Nanobody design against a Deinococcus cysteine-rich CPCC domain-containing protein

Target sequence: MTEEEKRACRVCGLLDPPPYFPYGEDGFSWDFDICDCCGVMHGYEDITVEGARAYRQQWLAAGGVWQHPSSQPPPEQWDLQQQLSHIPTPFK

Starting nanobody, numbered sequentially like the target: QVQLQESGGGLVQAGDSLRLSCAASGRTVSDIPMGWFRQAPGKEREFVAGISRGDGNTHYADFVKGRFTISRDNVKNTVYLQMNSLKPEDTAVYYCAAFDPPDDDDEYYVDQYWGQGTQVTVSS

Co-folded model of the target and the binder:
């Protein structure tokens, strides 16, 4: 994985500012935080490819809306499709 | 293979404290992410607290609100959940979970191990 891919939420592609890695630099050191965009718990539903895809399908079916804007507001120019492009390739 | 055994549950009154223990074997508790989950009757299992491998960063569900603390003891190979200011809504079976990265599996698969659970009942 690239450095950018290591920073991305495996469900929705949200990129937090460095040096934050939702799954750790090795991909297996998650701290069970909640993604502010899609609401997934990092290290629970999204630790398998199938789990990440299933959560994404449900989140998108519900409208793909930002779940915790009070914790982290969406960027001013937020684009769902652009964010989804950041999902690490194995998890797409 | 990881084996997890919870203990420390019981019947307590609102406002009391309990300390749950999760004794692990098969892996060192600082080498794998671990967490506490709970399930009340008729509800889905929900996250309570987690601790990352290595650095030991912790995260708590919102309903915890500073009442619970997850910790680990590498000498005893045990993870704890200190539960203070218990409320009747904390009544549940509490499960310890370990998330073991594969050595010889797909690099994106993680084996999950769960204890049998320990009952915590908080009366009003």
């Amino acid at each position: 994985m690239t450095e950018e891919e290591k920073r991305a939420c495996r469900v929705c592609g949200l990129l937090d500012p460095p040096p934050y890695f939702p799954y750790g630099e090795d991909g297996f050191s998650w701290d069970f935080d909640i993604c502010d965009c899609c609401g997934v718990m990092h290290g629970y539903e999204d630790i398998t490819v199938e789990g990440a895809r299933a959560y994404r399908q449900q989140w998108l079916a519900a409208g793909g809306v930002w779940q915790h804007p009070s914790s982290q507001p969406p960027p001013e120019q937020w684009d769902l499709q652009q964010q989804l492009s950041h999902i690490p390739t194995p998890f797409k | 293979q990881v084996q997890l055994q919870e203990s420390g549950g019981g019947l307590v009154q609102a406002g009391d404290s309990l300390r749950l223990s999760c004794a692990a074997s098969g892996r060192t508790v600082s080498d794998i992410p671990m967490g506490w989950f709970r399930q009340a009757p008729g509800k889905e299992r929900e996250f309570v607290a987690g601790i990352s491998r290595g650095d030991g960063n912790t995260h708590y569900a919102d309903f915890v609100k500073g009442r619970f603390t997850i910790s680990r003891d590498n000498v005893k190979n045990t993870v704890y959940l200190q539960m203070n200011s218990l409320k009747p809504e904390d009544t549940a079976v509490y499960y310890c979970a370990a998330f073991d990265p594969p050595d010889d599996d797909d690099e994106y698969y993680v084996d999950q191990y769960w204890g049998q659970g320990t009952q915590v009942t908080v009366s009003s």

Every structure and binding outcome here comes from computation, and none has been measured.

1. The starting nanobody has no reliable pose, so its CDR3 residues Pro101, Tyr109 and Val110 have no known partners. Would a candidate with P101F, Y109W and V110M be predicted to lose grip? Yes, its predicted grip loosens. It also lacks a dependable pose, so no contacts explain why. The start remains the running best.

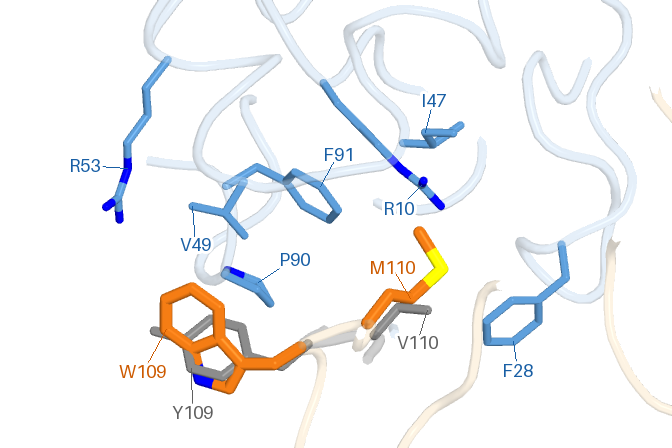
Y109W and V110M near target Phe28, Ile47 and Val49, with old side chains gray, new ones orange and target residues blue. Dashes in these pictures mark polar contacts in a single prediction; some don't hold up in repeat predictions, and the text doesn't count them.

2. Consider Y109D alone, at that still unplaced CDR3 tyrosine. Does it raise, lower or preserve predicted binding? It raises it greatly and becomes the running best. A clear pose emerges, with Asp109 against target Thr48 and hydrogen-bonded to the backbone of Val49. A short carboxylate probably suits this backbone site better than a bulky ring.

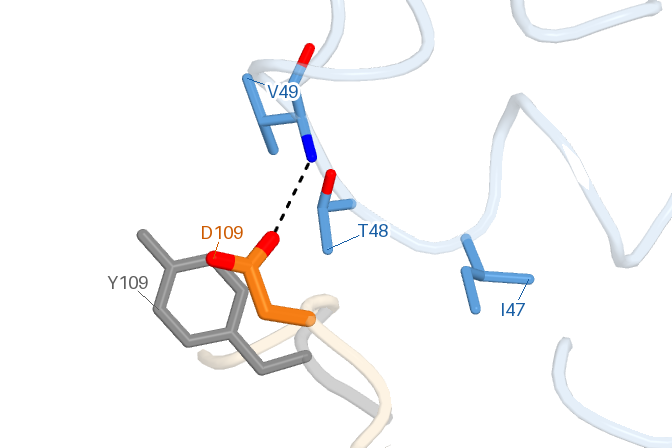
Y109D with target Ile47, Thr48 and Val49.

3. D109E lengthens the side chain that meets target Thr48 and Val49. Is the predicted binder stronger, weaker or unchanged? Weaker. Glu109 keeps the hydrogen bond and rests against both residues, but binder Val110 loses its backbone bond to target Ile47. The extra methylene may nudge the loop out of register.

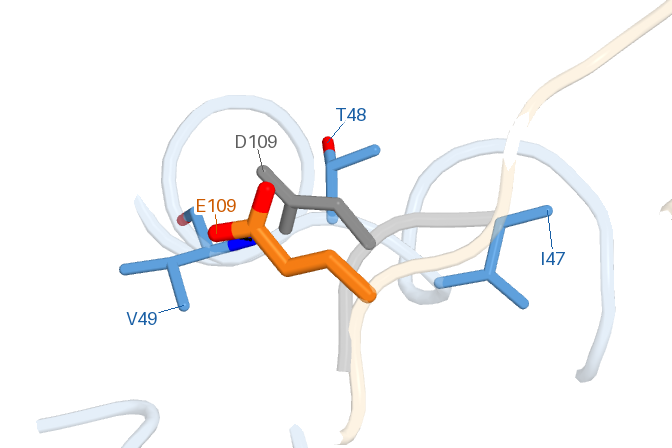
D109E with target Ile47, Thr48 and Val49.

4. What is the expected effect of D109I, at the same aspartate bonded to target Val49? Binding is expected to fall sharply, and the pose becomes uncertain. Isoleucine's side chain cannot hydrogen-bond, which suggests that this site needs a polar group.

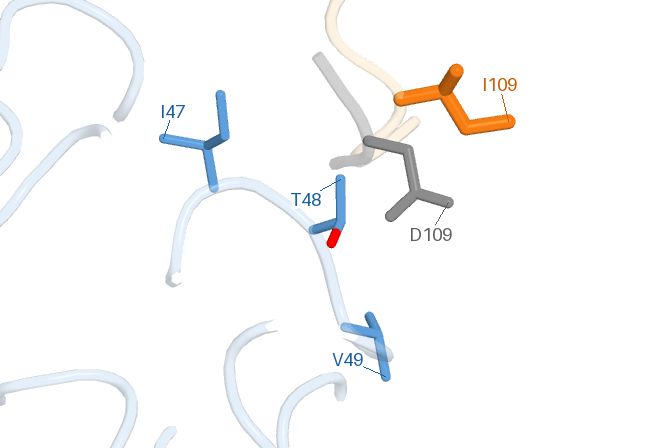
D109I with target Ile47, Thr48 and Val49.

5. Pro102 in CDR3 lies against target Phe28. Which is predicted to bind more tightly, the P102Y candidate or the running best? The running best, by far. The candidate has no convincing pose, perhaps because proline's ring holds the loop in shape.

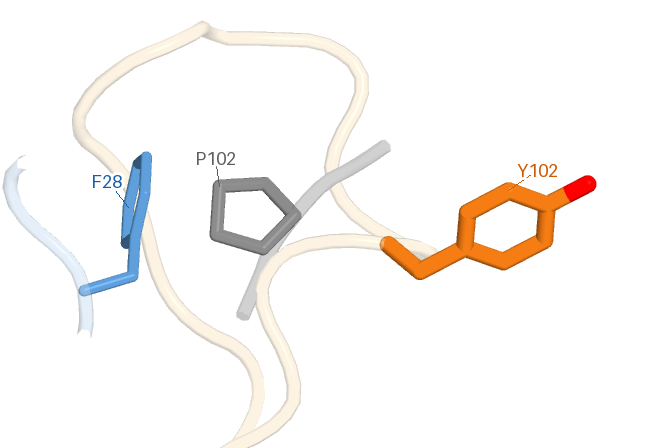
P102Y with target Phe28.

6. If P102L replaced that proline beside target Phe28, would the modelled grip loosen? Yes. Leu102 finds no lasting contact, binder Asp109 loses target Thr48 and Val49, and binder Val110 loses its backbone bond to target Ile47. These distant losses support a structural role for proline.

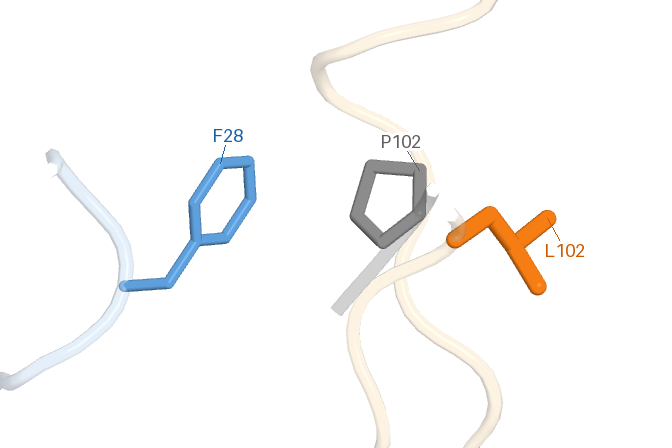
P102L with target Phe28.

7. Gly50 and Ile51 in CDR2 graze target Phe32, while CDR3's Val110 packs against target Phe28, Trp30 and Ile47 and bonds to Ile47's backbone. Do G50M, I51F and V110Q together raise, lower or preserve predicted binding? They lower it greatly, leaving no trustworthy pose. Crowding in CDR2 or a polar amide among hydrophobic residues could be responsible, but neither is isolated.

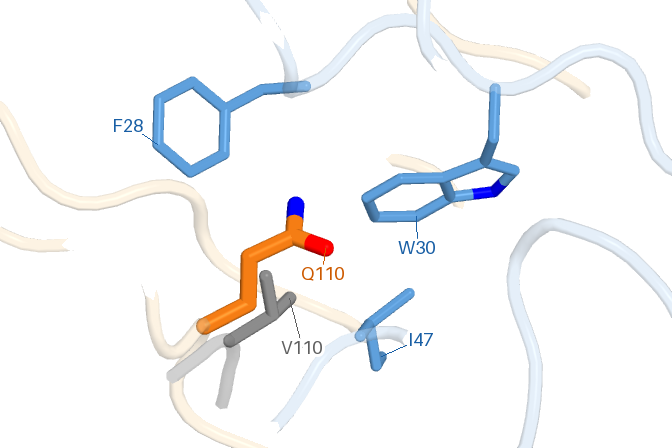
V110Q with target Phe28, Trp30 and Ile47.

8. Ser52 in CDR2 touches target Asp31. Does S52Y give a stronger, weaker or unchanged binder in the model? A much weaker one. Tyr52 contacts target Ser29, Trp30 and Asp31, bonding to the last two backbones, and binder Gln112 gains a backbone partner in target Tyr44. However, binder Pro33 loses target Phe32, and binder Arg53 loses hydrogen bonds to target Phe28 and Ser29. The rigid ring seems to displace its neighbours.

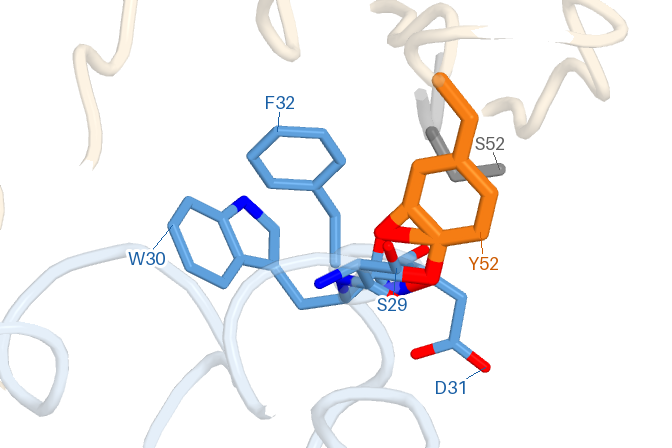
S52Y with target Ser29, Trp30, Asp31 and Phe32.

9. In CDR2, Asn57 brushes target Asp31, and His59 contacts target Asp31, Phe32 and Asp33. CDR3's Tyr108 lies against target Met1, Pro90 and Phe91. What is expected from N57T, H59Y and Y108G together? A large drop in predicted binding, with no settled pose. Removing Tyr108's ring is a plausible cause, though the replacements cannot be separated.

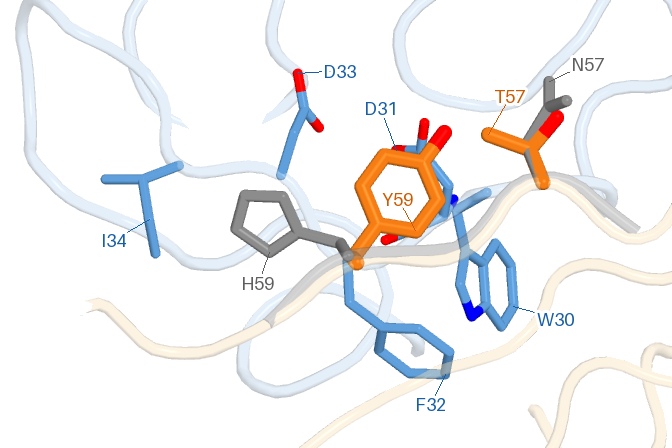
N57T and H59Y with target Asp31, Phe32 and Asp33.

10. H59M alone changes the histidine lying along target Asp31 to Asp33. Is this candidate or the running best predicted to bind more tightly? They look about equivalent, so His59 stays. Met59 keeps target Phe32 and Asp33 but not Asp31, suggesting that another sizeable side chain can serve here.

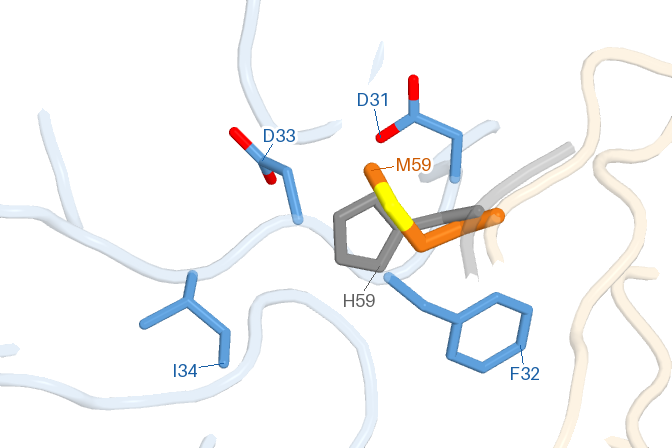
H59M with target Asp31, Phe32 and Asp33.

11. Binder Val110 nestles among target Phe28, Trp30 and Ile47. Would V110D loosen the predicted grip? Yes, severely, and no reliable pose remains. Burying a charge in this hydrophobic cluster is probably costly.

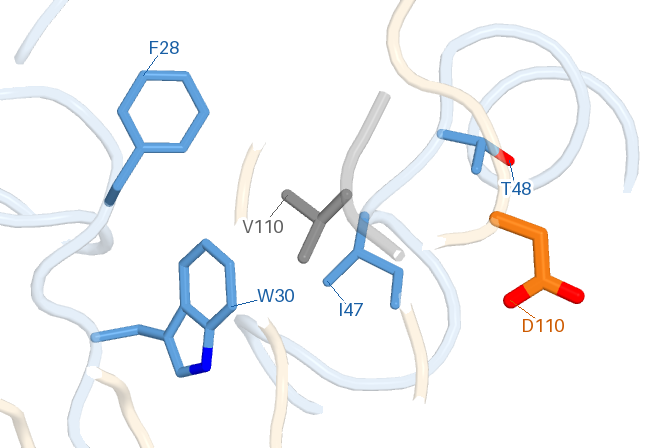
V110D with target Phe28, Trp30 and Ile47.

12. Consider P33T in CDR1, where proline contacts target Trp30 and Phe32. Does predicted binding rise, fall or hold? It rises, giving a new running best. Thr33 keeps only Phe32, and binder Gln112 bonds to target Tyr44's backbone, while binder Arg53 loses contacts with target Phe28 and Ser29. These mixed changes do not clearly explain the gain.

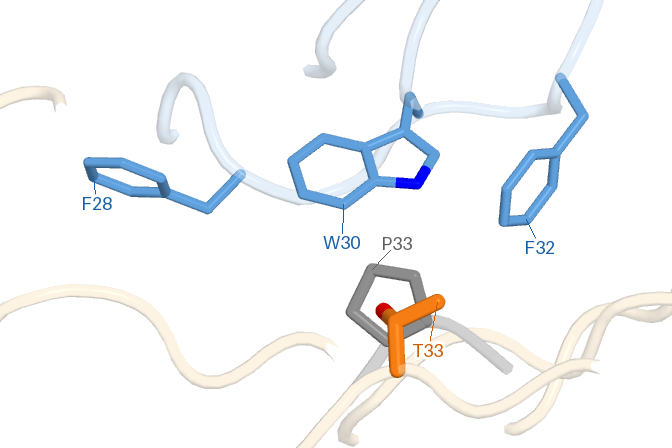
P33T with target Phe28, Trp30 and Phe32.

13. Binder Ser52 now skims target Trp30, binder His59 meets target Asp31 and Phe32, and CDR3's Phe99 contacts target Trp30, Phe32 and Ile47. Do S52M, H59Y and F99S make the predicted binder stronger, weaker or unchanged? Stronger, and all three are carried forward. Met52 packs against target Ser29 and Trp30, Tyr59 keeps histidine's partners, Ser99 touches only Trp30, and binder Asp109 gains packing with target Val49. Flexible methionine and a smaller residue 99 may fit better around Trp30, but no single replacement can be credited.

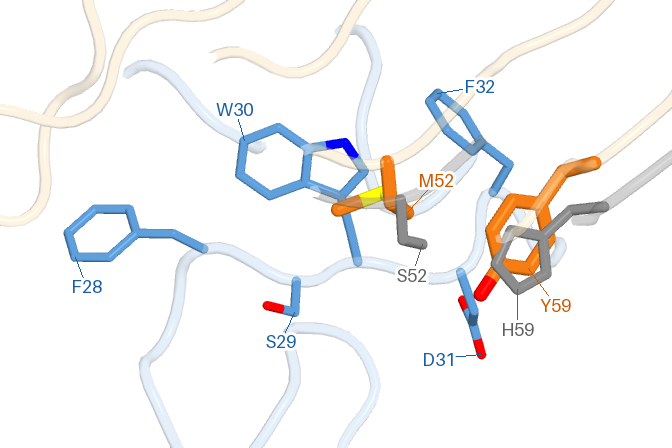
S52M and H59Y with target Ser29, Trp30, Asp31 and Phe32.

14. Pro101 in CDR3 rests on target Phe28. What effect is expected from P101K? Binding is expected to diminish greatly. The nanobody adopts a different pose, with Lys101 forming salt bridges to target Asp16 and Asp33 and touching Tyr20. These apparently cannot compensate for losing the original fit.

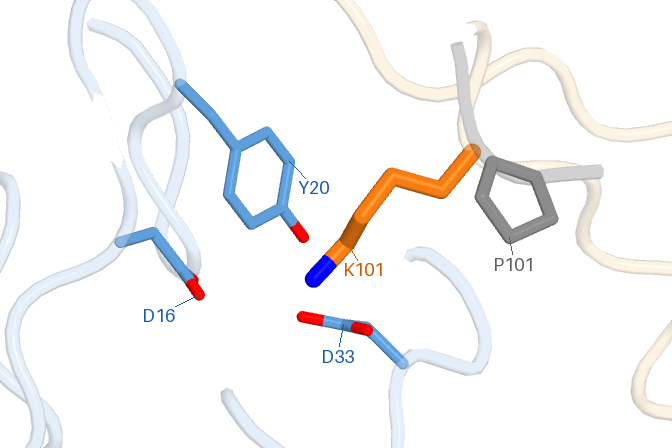
P101K with target Asp16, Tyr20 and Asp33.

15. Binder Thr33 now contacts target Trp30, and T33P restores the original residue. Which is predicted to bind more tightly, this candidate or the running best? The candidate, which takes over. Pro33 also contacts Trp30, while binder Met52 gains target Phe32, binder Tyr108 gains target Phe28, and binder Arg45's backbone bonds to target Tyr44. The preference at position 33 seems to depend on the intervening replacements at 52, 59 and 99.

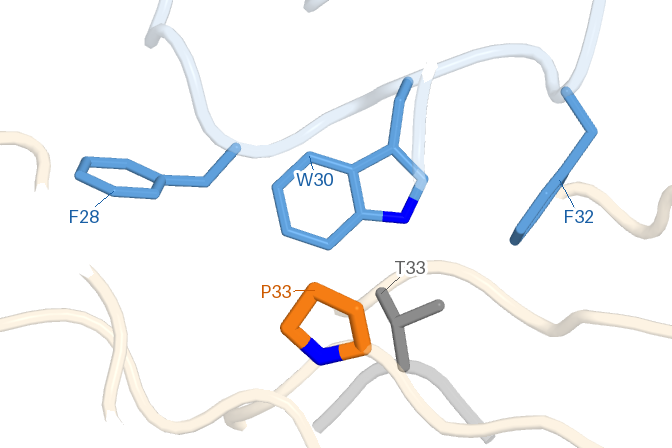
T33P with target Phe28, Trp30 and Phe32.

16. Binder Gly50 is at the edge of target Phe32, binder Ser99 touches target Trp30, and binder Val110 meets target Phe28, Trp30 and Ile47. Would G50A, S99Y and V110L together loosen the modelled grip? Yes, greatly. Ala50 packs against Phe32, Tyr99 adds Ile47, and Leu110 keeps valine's partners. The contacts do not explain the loss, though three larger side chains may overfill the interface.

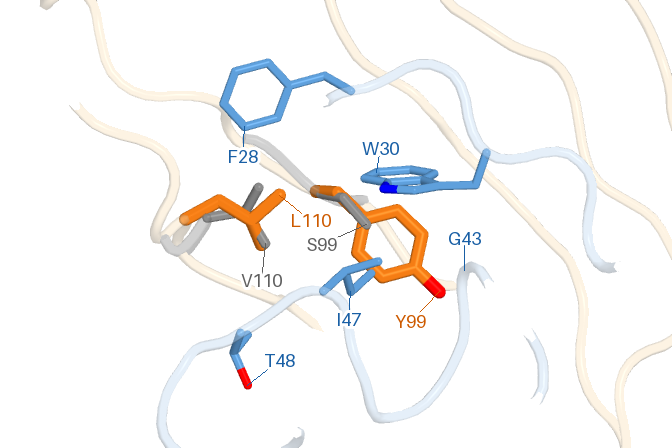
S99Y and V110L with target Phe28, Trp30 and Ile47.

17. Consider Y59A, at the CDR2 tyrosine covering target Asp31 and Phe32. Does it raise, lower or preserve predicted binding? It lowers it. Ala59 retains only Phe32, although binder Asp109 regains target Thr48. Since methionine also missed Asp31 without a clear penalty, alanine's small size is the likelier cause.

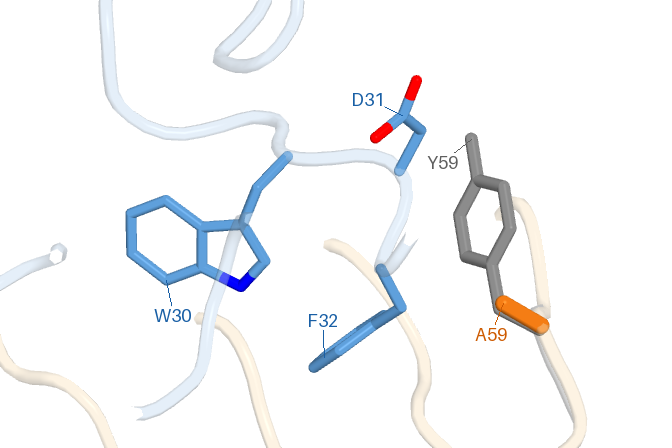
Y59A with target Asp31 and Phe32.

The overall best is candidate 15, carrying S52M, H59Y, F99S and Y109D. It has a confidently modelled interface and is predicted to bind far better than the start.

Final sequence: QVQLQESGGGLVQAGDSLRLSCAASGRTVSDIPMGWFRQAPGKEREFVAGIMRGDGNTYYADFVKGRFTISRDNVKNTVYLQMNSLKPEDTAVYYCAASDPPDDDDEYDVDQYWGQGTQVTVSS

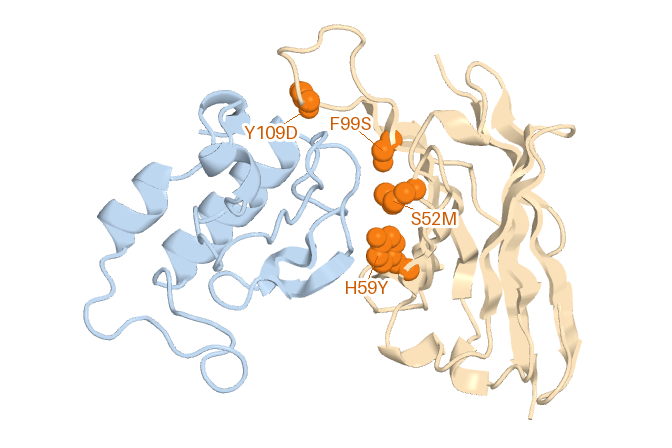
The final complex, with the target pale blue, the binder pale orange and side chains that differ from the start as orange spheres.

The predictions favor a binder that covers target Phe28, Trp30, Phe32 and Ile47 with closely fitting, mostly hydrophobic side chains. In CDR3, they favor compact Val110 within that cluster, prolines at 101 and 102 against Phe28, and a short aspartate at 109 bonding to target Val49's backbone. Binder Tyr108 spreads across target Met1, Gly27, Phe28 and Phe91, though it is never tested alone.

Around target Trp30 and Phe32, the favored combination is flexible Met52, small Ser99 and a sizeable residue at 59, with proline at 33 in that setting. Binder Arg53 adds a salt bridge to target Asp26. In the framework, Phe37, Arg45 and Trp114 meet target Tyr44, and Phe47 meets target Phe32 and Met41, all untested by replacement.

The predictions argue against a negative charge at binder position 110, a longer or nonpolar residue at 109, replacing Pro101 or Pro102, tyrosine at 52, alanine at 59, and enlarging 50, 99 and 110 together. Extra contacts at one position are no guarantee of better predicted binding, especially when neighbouring residues lose theirs.